# Antibody binding to a Bacillaceae phage transcriptional regulator

The target, a phage transcriptional regulator from Bacillaceae, or possibly one domain of it: MEYKCRLRVILAEKEIKHGDFAKQINTSAAAFSSIVNNHTLPSFETTYKISEVLEMDIKEIWVRIRNDL

The starting antibody Fv, numbered sequentially along each chain: VH: QVQLVQSGAEVKKPGASVKVSCKASGYSFTSYRINWMRQAPGQGLEWMGWIYPQSRKITYADKFQGRVTFTLDTSISTAYMELSRLRSDDTAVYYCARLNLNLPTVRRDDNIWGQGTLVTVSS VL: DVVMTQSPLSLPVTLGQPASISCRSSQSLLNSFGLTKLHWYLQKPGQSPQLLIYLASNRVSGVPDRFSGSGSGTDFTLKISRVEAEDVGVYYCMQTLQSPYTFGQGTKLEIK

A model of the two together, with the target as the first chain:
């Protein structure tokens, strides 16, 4: 995957429980776990909703990782 | 516990500048926006803008664009608001705040305002 | 700018009786994700504002359940089911749908 999801660190720093956050953004616990563990990217709409709720830019949440190493 | 502690009251003459500090403690300073508001004596509240310490992105309310500057010193978890070319109608209590209005569950310390800084502008 | 209009501006209430404060916005505060960006603050005498209700109807943890928020679109109400002495102060509605964030004029609640 070319992107690193920072949600685990972000939610820990903000003291937000994963289950509560998943409910806020209308995402199942399983789908949210997949996003947090870098198994899937969220839909475009879910990505913007996460950005709005956290008051963070999308690029601050999903950081591009270079593959040329 | 989460706190925002502001610098003390200031008396200024018209045309001068004032710089108000806002020191954060009890949370990760870089993880949340700092909003600035003011309240003229006997009047309502007015939003001035925000700064996000992590990215250093800023939004100024249009009314203050060109006169207000938000800055940071992250080594001491402190935000600053500087207002230049002061006028008598800039006399107000200035507040910094962590608002956090979109959280799934908002506790009292998730929305925290500083104690306020009175700035008096008089001839 | 979104204009926030509160009524009444002065609200004398007998201790133990209900109180109701209205807030009207110049445009809908509902965003595209179904969140209503309307919040209620109380500023007690000599203190900084404190949040009571966020996103129209959600009570901040620790705020007494006698406080409730309701409304949608452009019309919002804060209710206090049984006013206590500690409820004295100025109440503000605030919108965060768009910049600049704006407040109502305030409603001064006092015990008569």
């Amino acid at each position: 995957m070319e992107y690193k999801c920072r949600l685990r660190v972000i939610l820990a720093e903000k003291e937000i429980k994963h289950g509560d956050f998943a409910k806020q953004i209308n995402t199942s616990a399983a789908a949210f776990s997949s996003i947090v563990n870098n198994h899937t990217l969220p839909s475009f709409e879910t990505t913007y909703k996460i950005s709005e709720v956290l008051e963070m830019d999308i690029k601050e949440i999903w950081v591009r990782i270079r593959n040329d190493l | 516990q989460v706190q925002l502690v502001q610098s003390g009251a200031e008396v200024k003459k018209p045309g001068a500048s004032v710089k108000v500090s806002c020191k954060a403690s009890g949370y990760s300073f870089t993880s949340y926006r700092i909003n600035w508001m003011r309240q003229a004596p006997g009047q309502g509240l007015e939003w001035m803008g925000w700064i996000y310490p992590q990215s250093r992105k800023i939004t100024y309310a249009d009314k203050f664009q060109g006169r207000v500057t938000f800055t940071l010193d992250t080594s001491i978890s402190t935000a600053y608001m500087e207002l230049s070319r002061l006028r008598s109608d800039d006399t107000a209590v200035y507040y910094c705040a962590r608002l956090n209005l979109n959280l799934p569950t908002v506790r009292r310390d998730d929305n925290i305002w500083g104690q306020g800084t009175l700035v008096t502008v008089s001839s | 700018d979104v204009v926030m209009t509160q009524s009444p501006l002065s609200l004398p209430v007998t201790l133990g009786q209900p109180a109701s404060i209205s807030c009207r916005s110049s445009q809908s505060l509902l965003n595209s994700f179904g969140l209503t960006k309307l919040h209620w603050y109380l500023q007690k005498p000599g203190q900084s504002p404190q949040l009571l209700i966020y996103l129209a109807s959600n009570r901040v943890s620790g705020v007494p359940d006698r406080f409730s928020g309701s409304g949608s679109g452009t019309d919002f109400t804060l209710k206090i089911s049984r006013v206590e002495a500690e409820d004295v102060g100025v109440y503000y509605c605030m919108q965060t749908l768009q910049s600049p964030y704006t407040f109502g004029q305030g409603t001064k609640l006092e015990i008569k």

All structures and outcomes here were computed, and none was tested by experiment.

1. When heavy N102→G was introduced into the starting design, predicted binding held steady. In CDR-H3, the asparagine had hydrogen-bonded to the backbone of target E52 and rested against V53. Glycine instead made a backbone hydrogen bond to target Q24, while heavy R33 gained one to the target E55 backbone and heavy P104 left target I16. Gains and losses apparently balanced, and the starting design remained the running best.

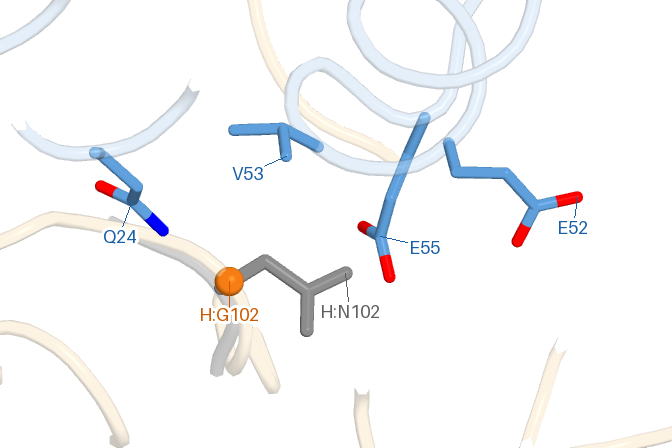
Heavy N102→G, with the old residue in gray, the new in orange, and target Q24, E52, V53 and E55 in blue. In every panel, a dashed line is a polar contact in that particular model; the text counts only contacts that most of the models share.

2. Heavy D110→Y was likely, relative to the running best, beneficial for binding. This CDR-H3 aspartate had made no lasting contact, whereas tyrosine hydrogen-bonded to the backbone of target E15. Heavy L103 also gained packing against target F21 and V53, although heavy P104 lost target I16. Longer reach, better hydrophobic packing or less negative charge near an acidic surface may have helped. The variant became the running best.

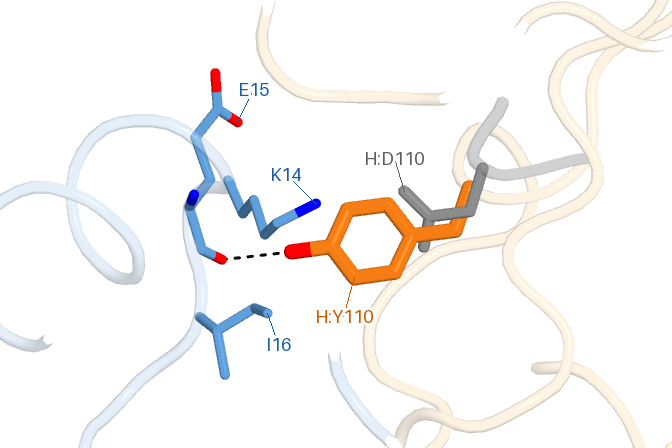
Heavy D110→Y beside target K14, E15 and I16.

3. Here heavy Y32→F + N102→G kept predicted binding steady. In CDR-H1, phenylalanine still lay against target K14 but, lacking the hydroxyl, lost the hydrogen bond to its backbone. Glycine kept a backbone bond to target Q24 and gave up E52 and V53. The lost contacts seemed dispensable, but neither mutation was carried forward.

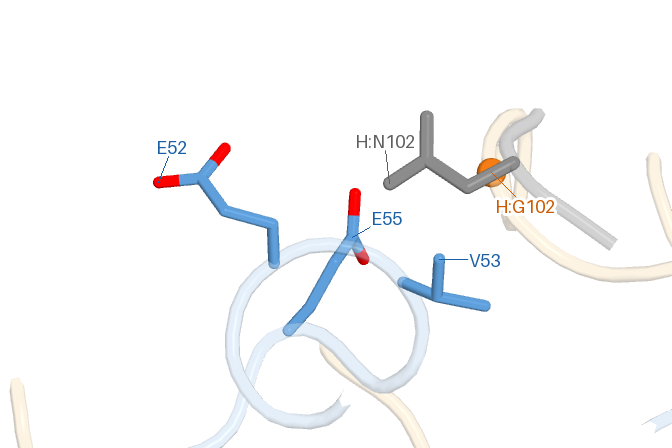
Heavy N102→G with target E52, V53 and E55.

4. When heavy S31→P was introduced into the running best, modelled binding declined. The CDR-H1 serine had hydrogen-bonded to target E13 and, through its own backbone, to target K14. The variant could not be placed reliably, so its contacts were unknown. Proline lacks a hydroxyl and restricts the backbone, and either property could have disturbed the loop's fit. Serine stayed.

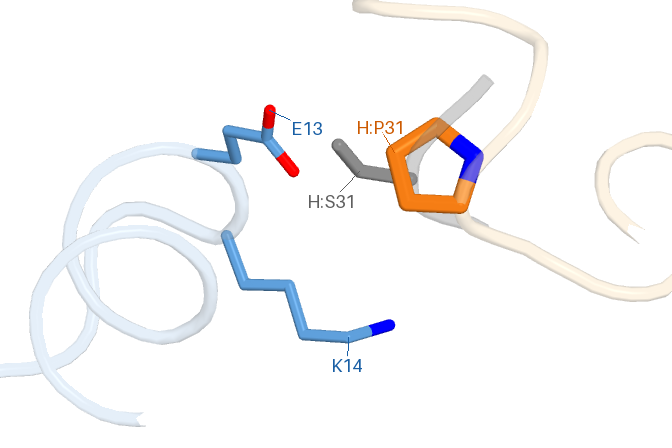
Heavy S31→P near target E13 and K14.

5. Heavy S55→N + K57→R, both in CDR-H2, was likely detrimental to binding. Asparagine preserved the hydrogen bond to target E60, and arginine preserved the salt bridge to target D57, but the lysine's packing against that aspartate disappeared. The bulkier groups perhaps fitted less closely, though their effects could not be separated. The pair was discarded.

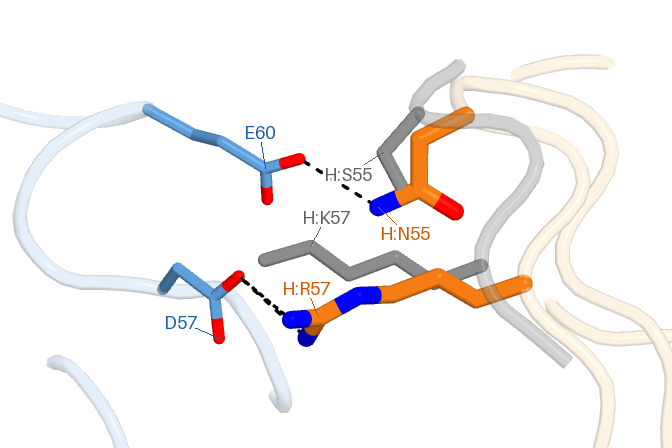
Heavy S55→N + K57→R with target D57 and E60.

6. Here light F33→D lowered predicted binding. The CDR-L1 phenylalanine had lain across target E45, Y48, K49 and E52. Aspartate packed only against target K49 and brought its negative charge close to target E52, while heavy L103 lost target F21. Repulsion between the carboxylates was a plausible cause, and the mutation was not kept.

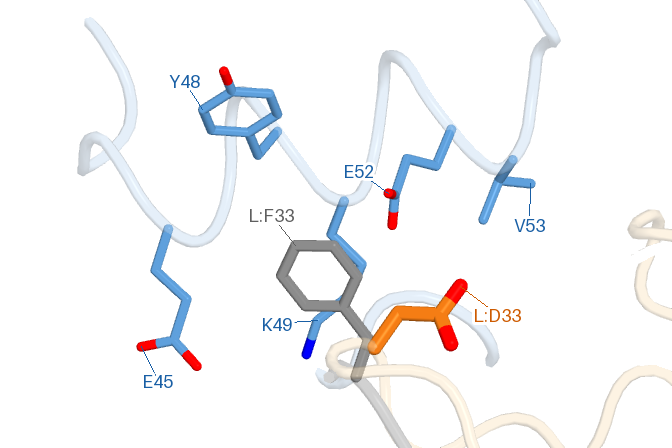
Light F33→D among target E45, Y48, K49, E52 and V53.

7. When heavy R33→H + Y110→I was introduced, computed binding declined. The CDR-H1 arginine had packed against target E55 and formed a salt bridge with it, and the tyrosine had bonded to the target E15 backbone. No dependable arrangement emerged for the variant. Histidine, shorter and mostly uncharged, would be a poor partner for glutamate, and the isoleucine side chain cannot hydrogen-bond. Either could have mattered, and both were dropped.

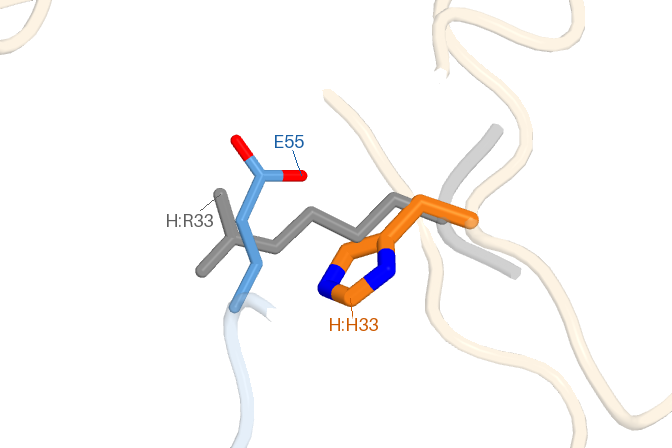
Heavy R33→H opposite target E55.

8. Heavy Y52→N was likely neutral for binding the target. The CDR-H2 tyrosine had leaned on target M56, whereas the smaller asparagine only grazed target E55 and E60. The ring's contact with methionine therefore appeared to contribute little. The running best was unchanged.

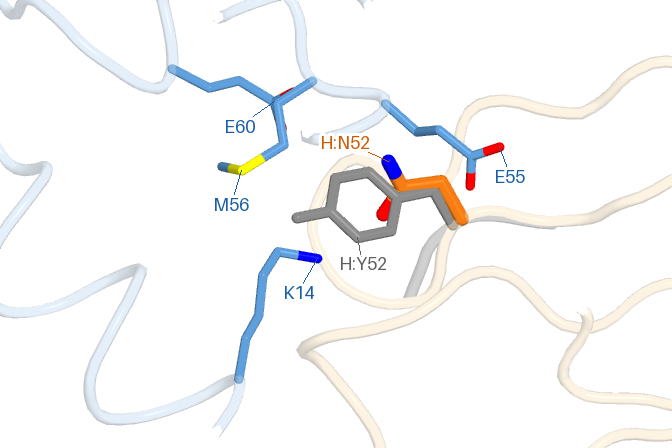
Heavy Y52→N with target K14, E55, M56 and E60.

9. Here heavy Y52→T + R107→D lowered modelled binding. Neither new residue held a persistent contact, so the packing against target M56 and the CDR-H3 arginine's salt bridge to target E15 both vanished. Since step 8 had tolerated loss of the ring, the charge reversal was the likelier cause, although it was never tested alone. The pair was set aside.

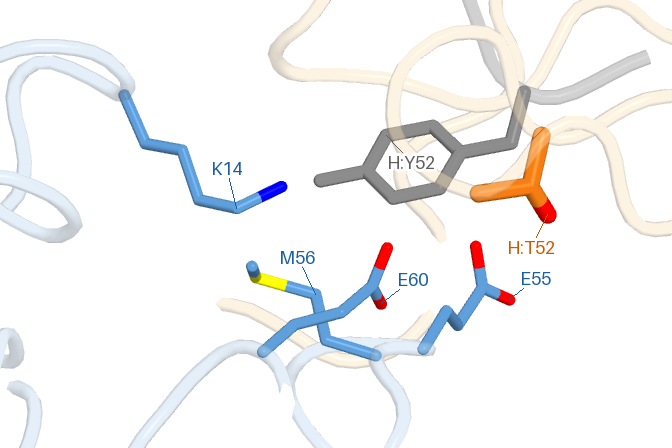
Heavy Y52→T with target K14, E55, M56 and E60.

10. When heavy S31→D + R33→L was introduced, predicted binding declined sharply. Serine had bonded to target E13 and K14, and arginine had paired with target E55, but the variant's position on the target was uncertain. Adding a negative charge and removing a positive one probably suited these glutamates poorly. Neither mutation was retained.

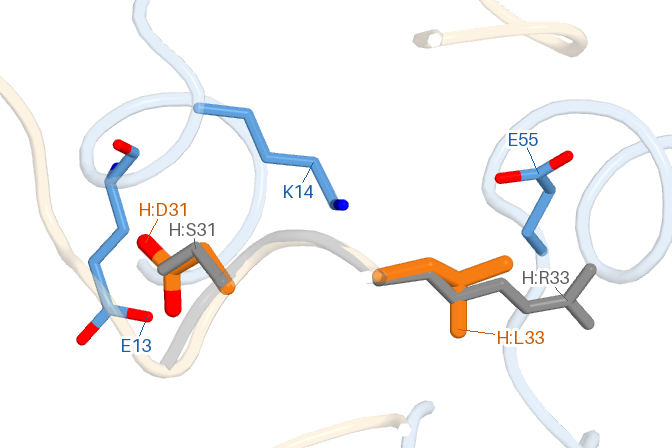
Heavy S31→D + R33→L, laid onto the earlier design's pose, with target E13, K14 and E55.

11. Heavy Y32→S + L103→T was likely, relative to the running best, severely detrimental to binding. Tyrosine had packed against target K14 and bonded to its backbone, while leucine in CDR-H3 had covered the hydrophobic patch of target I16, F21 and V53. The new contacts could not be assigned with confidence. Smaller, polar side chains plausibly weakened packing at one or both sites, and the pair was rejected.

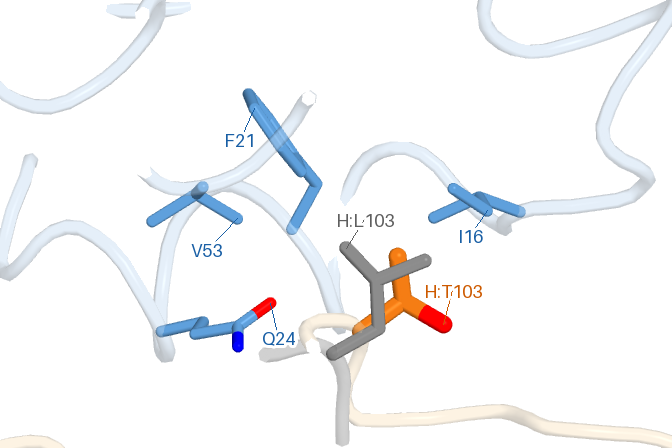
Heavy L103→T facing target I16, F21, Q24 and V53.

12. Here heavy L103→V + light F33→T raised predicted binding. Valine kept target I16 and F21 and exchanged V53 for D20 and Q24. Threonine touched target K49 and E52 without the charge that aspartate had brought in step 6. Heavy V106 gained a backbone-to-backbone hydrogen bond with target E15 and packing against K17. In return, heavy N102 and Y110 lost their bonds to the backbones of target E52 and E15, respectively, and heavy P104 left target Q24. CDR-H3 seemed to have settled differently, though neither mutation could be credited alone. Both entered the running best.

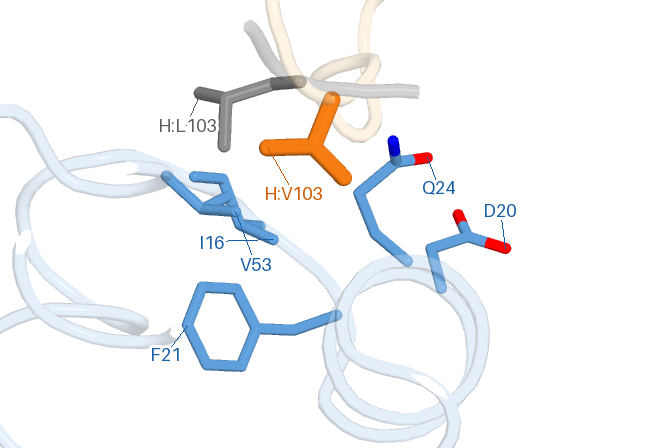
Heavy L103→V facing target I16, D20, F21, Q24 and V53.

13. When light S32→I was introduced, computed binding declined. The CDR-L1 serine's hydrogen bond to target E52 gave way to packing against target Y48. Heavy V103 lost target D20 and Q24, and heavy V106 lost its backbone bond, while heavy P104 and Y110 regained their earlier contacts. The missing hydroxyl or this partial reversal of step 12 may have been responsible. Serine was kept.

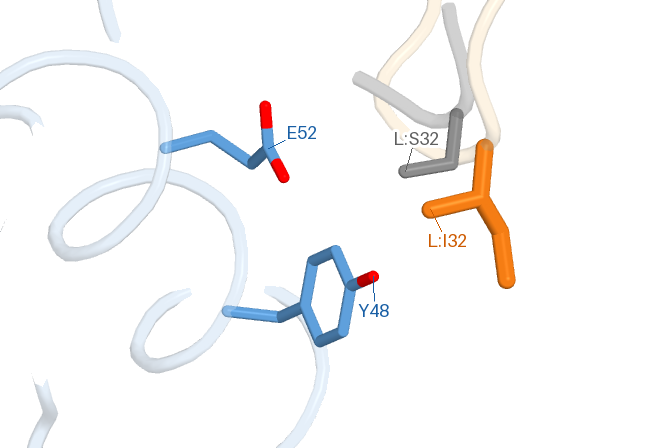
Light S32→I beside target Y48 and E52.

14. Heavy S28→I was likely beneficial for binding the target. The CDR-H1 serine had only brushed target E13, whereas isoleucine packed against it. Glutamate carries nonpolar methylene groups beneath its charged tip, and the larger hydrophobic side chain may have covered them. This variant became the running best.

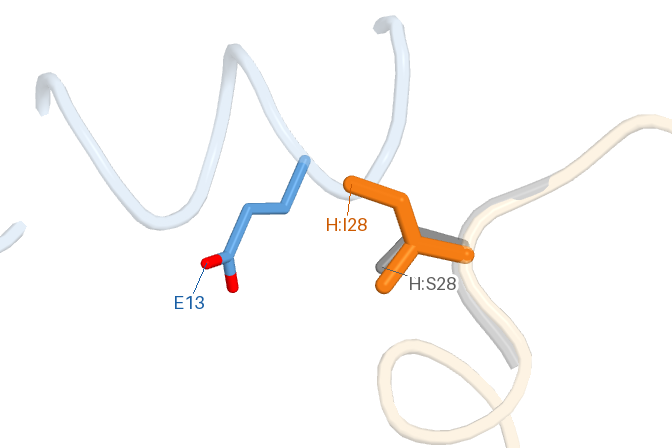
Heavy S28→I next to target E13.

15. Here heavy R33→Y greatly lowered predicted binding. Arginine had supplied both packing and a salt bridge at target E55, and with tyrosine no trustworthy complex was obtained. The ring offered bulk without positive charge. A need for that charge would also fit the histidine and leucine variants of steps 7 and 10. Arginine stayed.

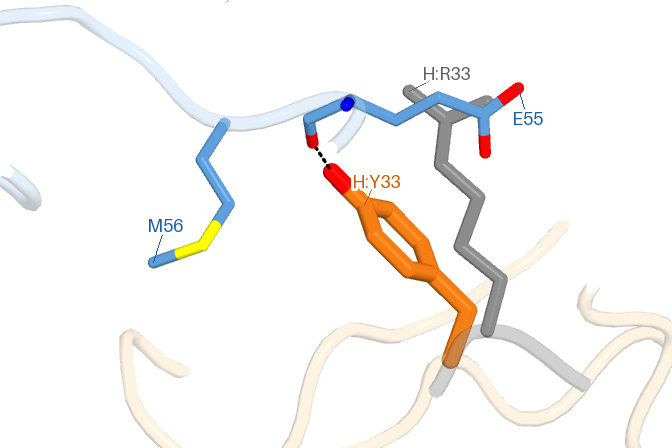
Heavy R33→Y with target E55 and M56.

16. When heavy S31→D was introduced alone, modelled binding declined steeply. Serine had sat against target E13 and K14, with a backbone hydrogen bond to the latter, and the variant could not be positioned reliably. A carboxylate so near target E13 probably caused repulsion or crowding. Together with the proline result, this suggested a site with little tolerance for altered shape or charge. The mutation was discarded.

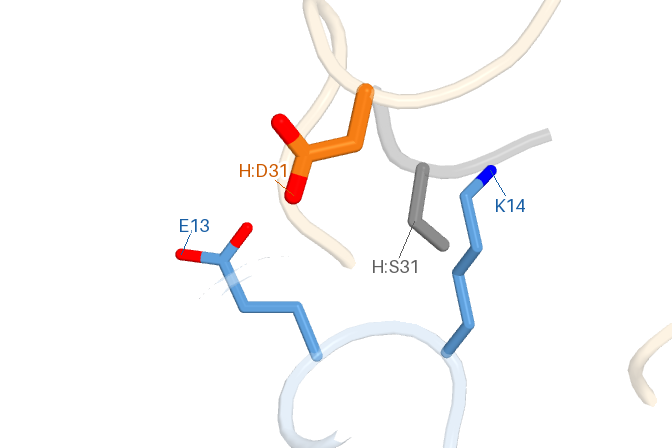
Heavy S31→D near target E13 and K14.

The best design overall came from step 14 and carried heavy S28→I + L103→V + D110→Y with light F33→T. It was predicted to bind far better than the starting design, with moderate confidence in the modelled interface.

Its sequence: VH: QVQLVQSGAEVKKPGASVKVSCKASGYIFTSYRINWMRQAPGQGLEWMGWIYPQSRKITYADKFQGRVTFTLDTSISTAYMELSRLRSDDTAVYYCARLNLNVPTVRRDYNIWGQGTLVTVSS VL: DVVMTQSPLSLPVTLGQPASISCRSSQSLLNSTGLTKLHWYLQKPGQSPQLLIYLASNRVSGVPDRFSGSGSGTDFTLKISRVEAEDVGVYYCMQTLQSPYTFGQGTKLEIK

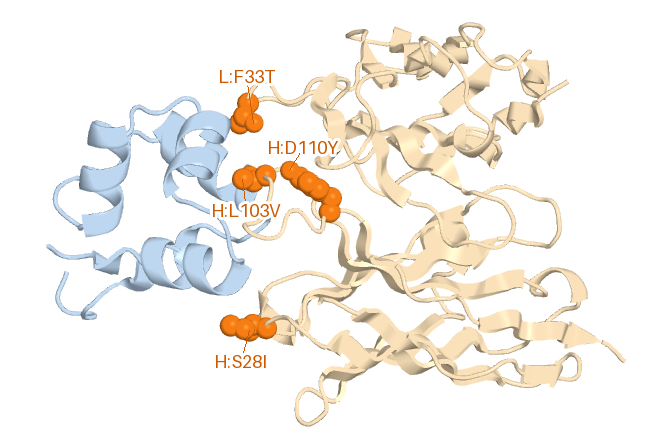
The whole final complex, with the target in pale blue, the antibody in pale orange and side chains that differ from the start as orange spheres.

The predictions favored a binder that met this target's acidic residues with positive or neutral partners. Heavy R33 against target E55 was the clearest case, accompanied by heavy K57 against target D57 and heavy R107 against target E15. Around target E13 and K14, they favored a small, uncharged serine at heavy 31 and a hydrophobic isoleucine at heavy 28, probably with an aromatic ring at heavy 32.

In CDR-H3, the favored arrangement placed a compact nonpolar residue at heavy 103 against target I16 and F21 and paired the backbones of heavy V106 and target E15. Tyrosine was preferred to aspartate at heavy 110, although its hydrogen bond did not persist. Small, neutral polar residues at light 31 to 33 suited the surface around target Y48, K49 and E52, while the side chains at heavy 52 and 102 appeared to matter less. The predictions argued against removing the charge at heavy 33, placing proline at heavy 31 or isoleucine at light 32, and introducing aspartate opposite target glutamates at heavy 31, light 33 and probably heavy 107.